# Tuning a minibinder against an M15 family peptidase

A tryptophan sits on one helix of this target, an M15 family peptidase from a Gammaproteobacteria bacterium, offering a broad aromatic surface in a site rich in acidic residues. The binder modelled against it has 65 residues.

Target sequence: MRLGEKQELFMRLLPQLINYAHELGYEIRGGDLFRDPRVHGLIGEKKAYGYRNSAHKLKIAIDLNLFENGKWLQETKDHEELGIWWEQQHELCRWGGRFNDGNHYSLEHNGNK

Starting binder: MSADEILRKAESLASQGRTREARIVVLKARSQAEGWSKSDRERLLEVARRIPPAAITMFKRLVEQ

This is the structural model for those sequences.
Amino acid sequence: MRLGEKQELFMRLLPQLINYAHELGYEIRGGDLFRDPRVHGLIGEKKAYGYRNSAHKLKIAIDLNLFENGKWLQETKDHEELGIWWEQQHELCRWGGRFNDGNHYSLEHNGNK
Amino acid sequence: MSADEILRKAESLASQGRTREARIVVLKARSQAEGWSKSDRERLLEVARRIPPAAITMFKRLVEQ
């Protein structure tokens, strides 16, 4: 699957992720979606915060900040249900809790997650 | 963990009102459950139905193959 097709797939799956989080009883505030290479550097570079090989640079990742009754849920464990569910929606889906980034939801492209 | 052990854990958590923990157990089991007997897959679907909002469609497909 080419990167552009993964970007389209990500956008098809993203509303389902958001909807499921709401069904589970969370409220969401969005974090990073796209990390612009003009700010963060190209894949493999590190010009700002974040991982140098980040899927955010490829437009196939989002950070979700989960809230329950107005409380920000800041631990990887708080994302576990949503994360495991996300991993099961497509073979390319990756949840950041597997690499210590619990609010990260993405597709994989050529090893970038 | 065997199918029976997983199912008993999910059922116990659900009975205690620990619904999110039960859903996590059920979701983690889904991929392993492709290798389970039909009756164990049906038990998994039944547990998922007791703990809404469960991802019921995924478990219905598991039973239907």

Every statement about binding here is inferred from predicted structures, and nothing has been measured.

The starting binder lays its second helix against that tryptophan, Trp85, and the target's nearby Glu80, Glu81, Ile84 and Gln88. A binder loop reaches the target's Glu23 and Leu24. All mutations are in the binder, and each variant is built on and compared with the current lead, the best design so far.

1. Q: What happens with R23Y and P53Q? Arg23, in helix 2, forms a salt bridge with target Glu81, while the loop's Pro53 rests on target Glu23 and Leu24. A: Computed binding goes down, and the starting design stays. The variant cannot be placed reliably on the target. Losing the charge pair may matter, but the two mutations cannot be judged separately.

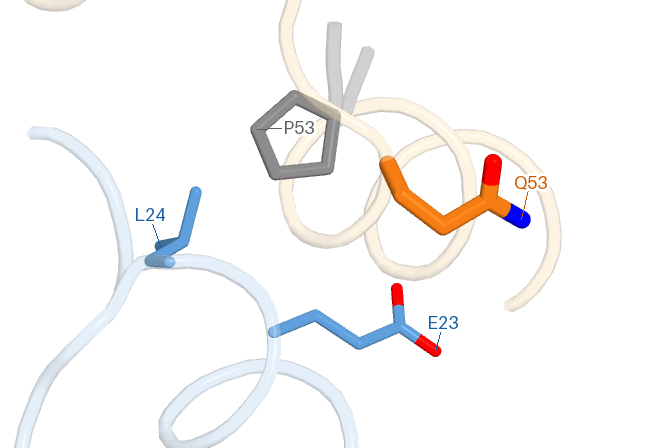
P53Q overlaid on the earlier design's pose, with the old side chain gray, the new one orange and target Glu23 and Leu24 blue. These views use one predicted model apiece and draw its polar contacts as dashes; some don't hold up in repeat predictions, and the text doesn't count them.

2. Q: How do I24H and R30L fare in helix 2? Ile24 lies against target Glu80 and Glu81, and Arg30 against target Gln88. A: The pair is predicted to weaken binding and is dropped. No dependable pose emerges. Polar histidine may fit poorly in isoleucine's place, though either mutation could be responsible.

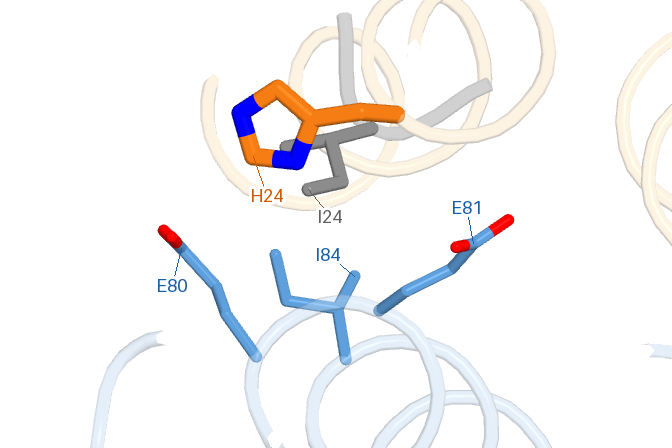
I24H beside target Glu80, Glu81 and Ile84.

3. Q: What does P52N do? Pro52 sits in the binder's loop without lasting target contact. A: Predicted binding is greatly improved, and this becomes the current lead. Asn52 hydrogen-bonds to target Tyr20. Binder Ala54 now meets target Tyr20 and Glu23, and binder Arg23 takes over from Pro53 against target Leu24. Replacing rigid proline probably lets the loop settle differently, besides adding a polar group.

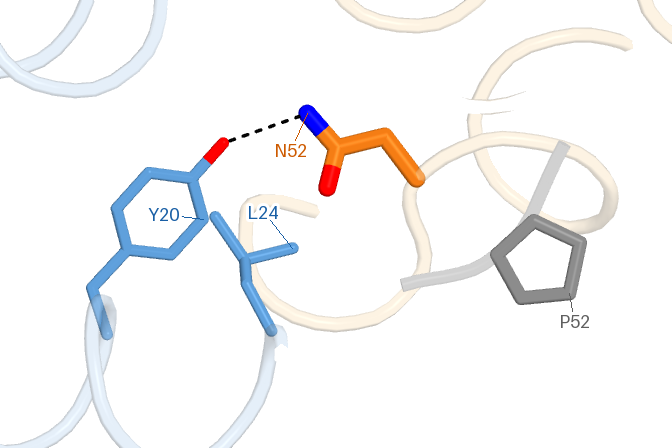
P52N with target Tyr20 and Leu24.

4. Q: What about R23K, which keeps the positive charge? Arg23 touches target Leu24 and pairs with target Glu81. A: This variant is expected to be a much weaker binder and is set aside. Its placement is uncertain. Charge alone seems insufficient, perhaps because lysine lacks arginine's reach and flat, hydrogen-bonding tip.

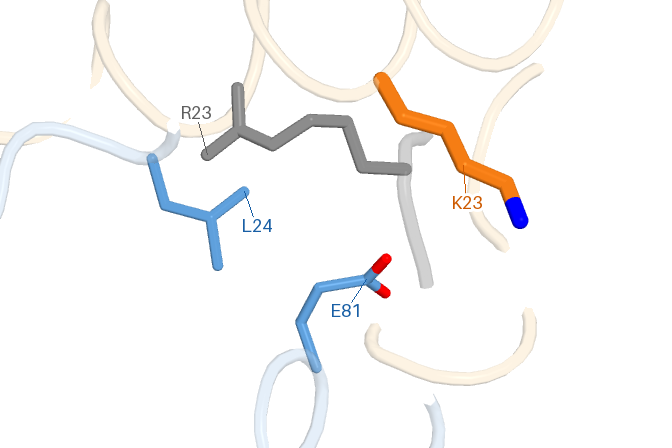
R23K near target Leu24 and Glu81.

5. Q: What follows from L27I and K28L in helix 2? Leu27 contacts target Glu81 and Trp85, with a backbone hydrogen bond to Gln88. Lys28 forms a salt bridge with target Glu80 and leans on Ile84. A: Computed binding goes down sharply, so neither is kept. Ile27 touches target Ile84 and Trp85, and Leu28 only Ile84. The lost salt bridge and hydrogen bond are both plausible causes.

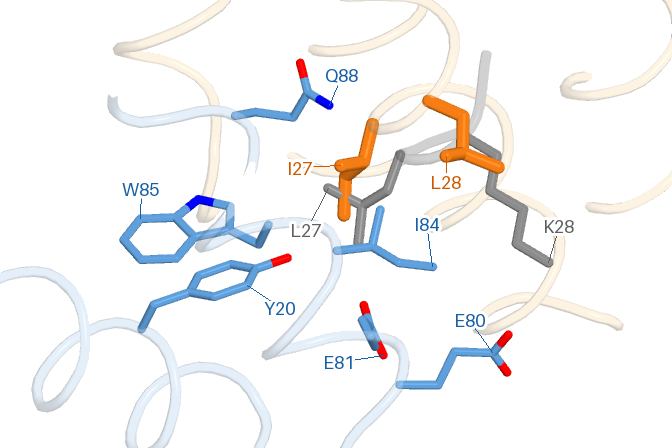
L27I and K28L among target Tyr20, Glu80, Glu81, Ile84, Trp85 and Gln88.

6. Q: How does L27R alone compare? It replaces the leucine lying against target Glu81 and Trp85. A: It is computed to be highly unfavorable, and leucine stays. There is no trustworthy pose, but a long, charged side chain probably suits the spot beside the tryptophan less well than a compact hydrophobic one.

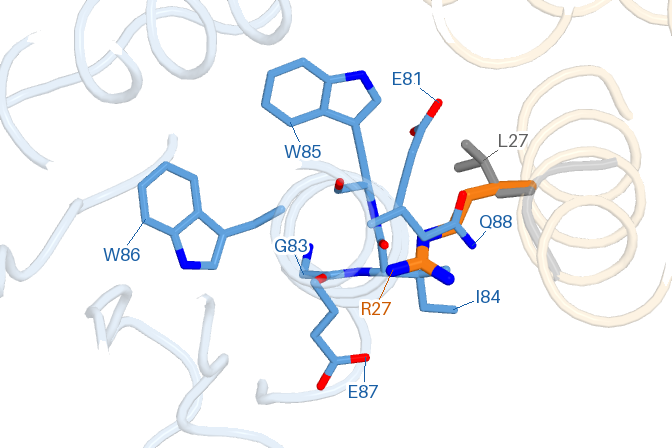
L27R overlaid on the earlier design's pose, near target Glu81, Ile84, Trp85 and Gln88.

7. Q: What is the effect of T57P? Thr57, in helix 4, makes no consistent target contact. A: Predicted binding is reduced, and threonine remains. Pro57 makes no consistent contact either, so contacts do not explain the result. Proline lacks a backbone amide hydrogen and may disturb the helix.

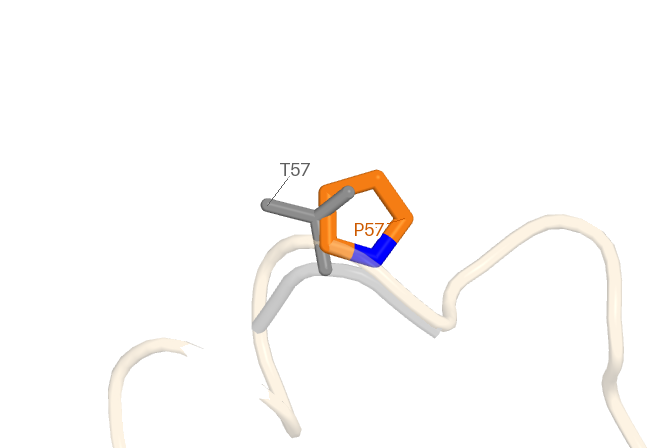
T57P, with no target residue near enough to draw.

8. Q: What does A54K bring to the loop? Ala54 rests on target Tyr20 and Glu23. A: Predicted binding is essentially unchanged, and the current lead stands. Lys54 touches Glu23 and hydrogen-bonds to its backbone, while binder Asn52 loses its bond to Tyr20 and binder Arg23 leaves target Leu24. Gains and losses may cancel.

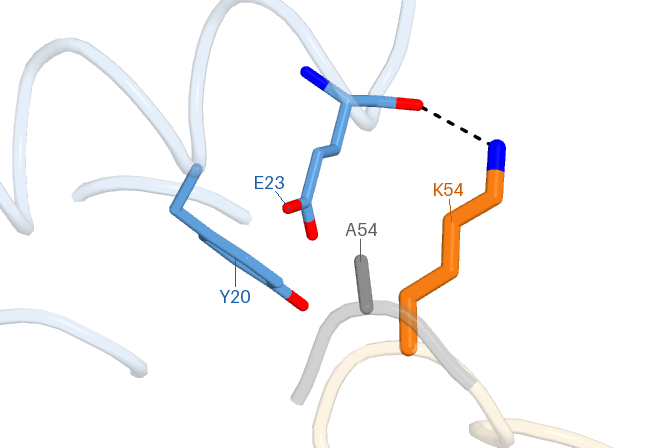
A54K beside target Tyr20 and Glu23.

9. Q: And A55F, next along the loop? Ala55 sits against target Tyr20. A: The mutation is predicted to weaken binding greatly and is discarded. Phe55 only grazes target Tyr20 and Trp85. Binder Ala54 loses Tyr20 and Glu23, and binder Leu27 loses target Glu81, suggesting that the bulky ring pushes the surfaces apart.

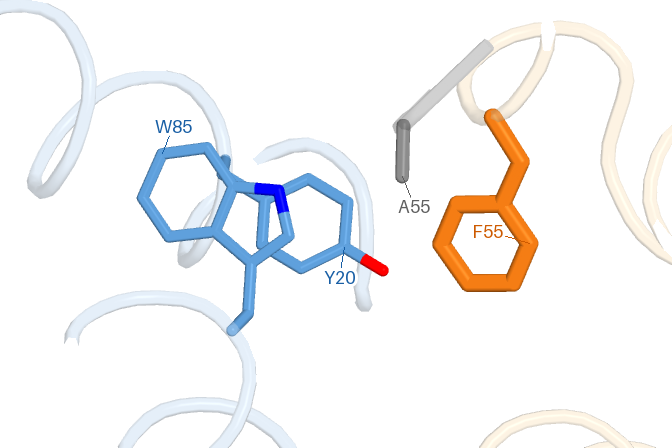
A55F with target Tyr20 and Trp85.

10. Q: How does S31D fare? Ser31, in helix 2, just brushes target Gln88. A: Computed binding goes up, and S31D joins P52N in the current lead. Asp31 sits against Gln88 and hydrogen-bonds to it, although binder Met58 loses contact with target Trp85. Aspartate is a longer side chain and a good acceptor, which likely suits the glutamine.

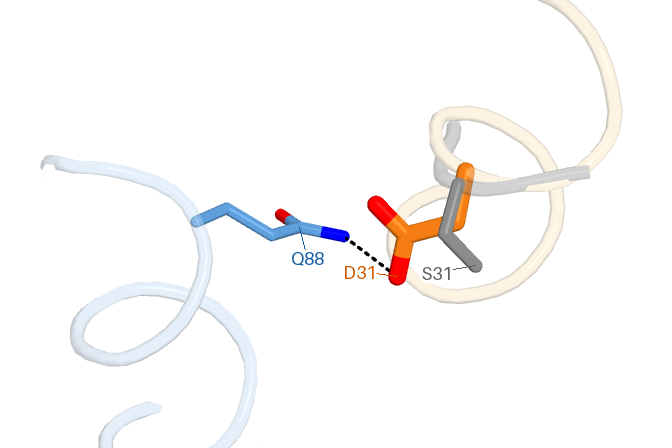
S31D next to target Gln88.

11. Q: What do L27E and R30Y do together? Leu27 meets target Glu81, Trp85 and Gln88, while Arg30 now scarcely reaches Gln88. A: Predicted binding is greatly reduced, and both are dropped. The binder's position is unresolved. A negative charge beside Glu81 is a reasonable suspect, though Tyr30 is not tested alone.

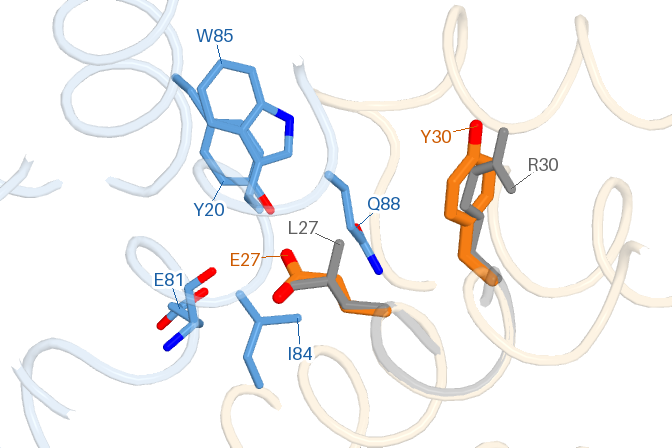
L27E and R30Y overlaid on the earlier design's pose, with target Tyr20, Glu81, Ile84, Trp85 and Gln88.

12. Q: What happens with A54P? Ala54 still contacts target Tyr20 and Glu23. A: Computed binding stays about level, so the current lead is retained. Pro54 keeps both contacts and adds target Leu24. This loop position appears tolerant, and an extra contact need not bring a predicted gain.

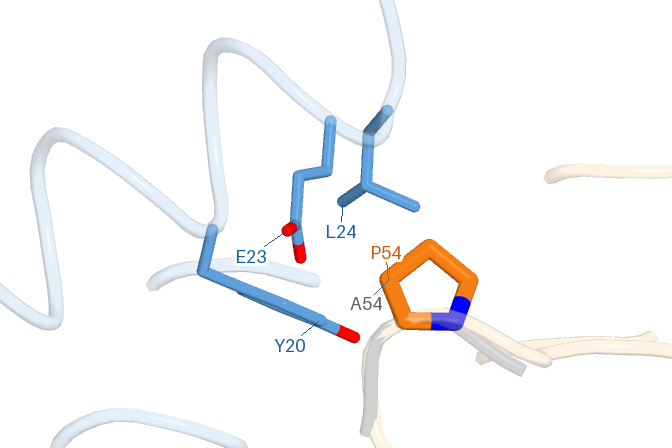
A54P near target Tyr20, Glu23 and Leu24.

13. Q: How about R30H with N52V? Arg30 lightly touches target Gln88, and Asn52 hydrogen-bonds to target Tyr20. A: The combination is computed to be strongly unfavorable and is not kept. His30 and Val52 only skim those partners, and binder Arg20 loses a salt bridge to target Asp78. Valine cannot form the side-chain hydrogen bond and may reshape the loop, but His30 could contribute too.

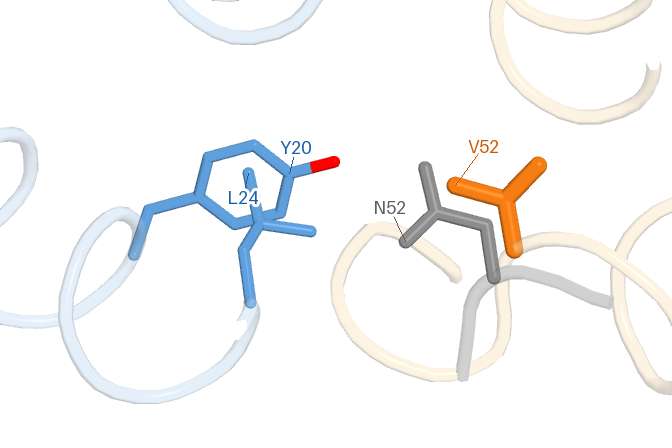
N52V with target Tyr20 and Leu24.

14. Q: What comes of R30F with A54P? Arg30 hardly meets target Gln88, while Ala54 lies on target Tyr20 and Glu23. A: This variant is expected to be a stronger binder, and both mutations enter the current lead. Phe30 settles against Gln88, Pro54 keeps alanine's contacts, and binder Met58 regains target Trp85. Since A54P alone makes little difference, the phenyl ring's broad packing surface probably supplies the gain.

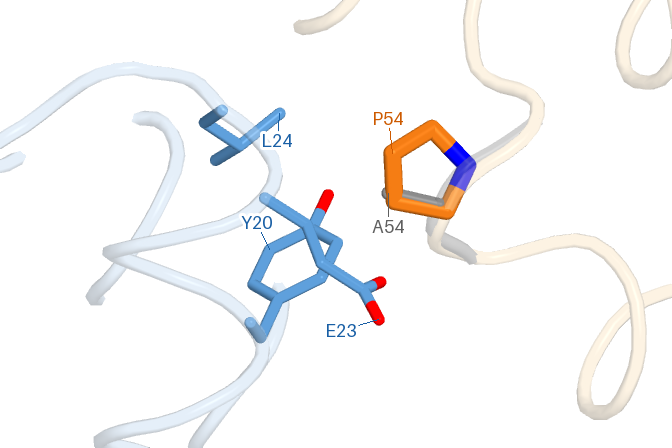
A54P alongside target Tyr20, Glu23 and Leu24.

15. Q: What about K28R and R41Q? Lys28 pairs with target Glu80 and touches Ile84, while Arg41, in helix 3, has no regular target partner. A: Computed binding goes down steeply, and neither is adopted. Arg28 preserves lysine's contacts, binder Leu27 gains target Ile84, and binder Asn52 hydrogen-bonds to target Glu81. However, binder Arg20 loses its packing and salt bridge with Glu81, and binder Arg23 leaves target Leu24. That rearrangement may be costly, but which mutation drives it is unclear.

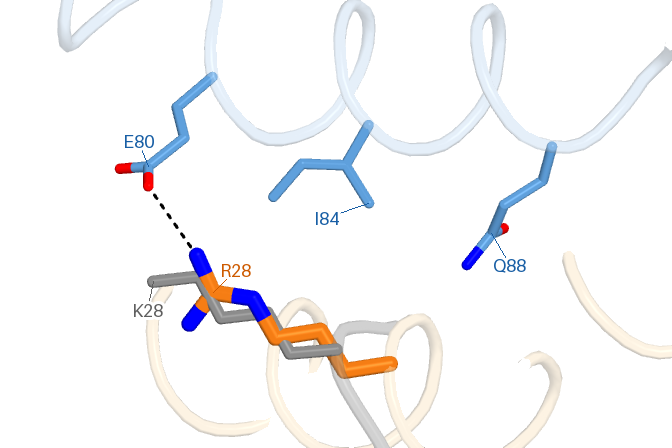
K28R with target Glu80, Ile84 and Gln88.

16. Q: What does P54A do with Phe30 in place? Pro54 rests on target Tyr20 and Glu23. A: Predicted binding is about the same, and the current lead keeps proline. Ala54 makes the same contacts, supporting R30F as the source of the gain in variant 14.

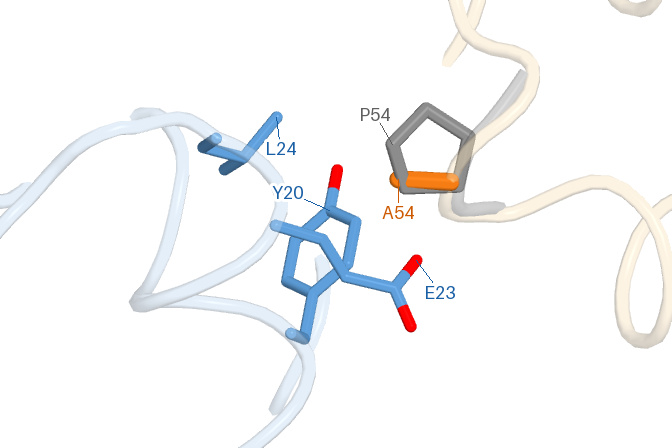
P54A beside target Tyr20, Glu23 and Leu24.

The best design overall is variant 14, carrying R30F, S31D, P52N and A54P. Its predicted binding is greatly improved over the start, and its interface is modelled with confidence.

Final binder: MSADEILRKAESLASQGRTREARIVVLKAFDQAEGWSKSDRERLLEVARRINPPAITMFKRLVEQ

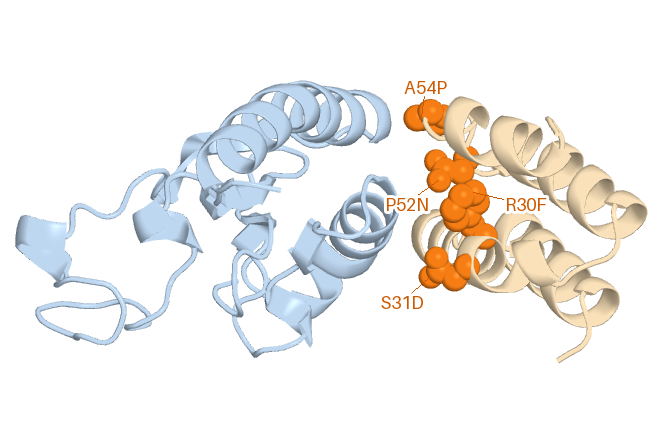
The whole final complex, with the target pale blue, the binder pale orange and side chains that differ from the start as orange spheres.

Against this target, the predictions favor a helix that combines positive charges with hydrophobic packing. Binder Arg20 pairs with target Glu68, Asp78 and Glu81, Arg23 with Glu81, and Lys28 with Glu80. Between them, binder Ile24 lies against target Glu80 and Glu81, while binder Leu27 and, from helix 4, Met58 cover Trp85. Target Gln88 is best served by phenylalanine at binder position 30 and a hydrogen-bonding aspartate at 31.

In the loop facing target Tyr20, the predictions favor asparagine at 52 and a small residue at 55, while 54 accepts alanine, proline or lysine. They disfavor lysine at 23, a bulky ring at 55 and proline at 57. Every variant that replaces Leu27 or Lys28 also has much weaker predicted binding, though most carry a second mutation, so even conservative swaps there call for caution.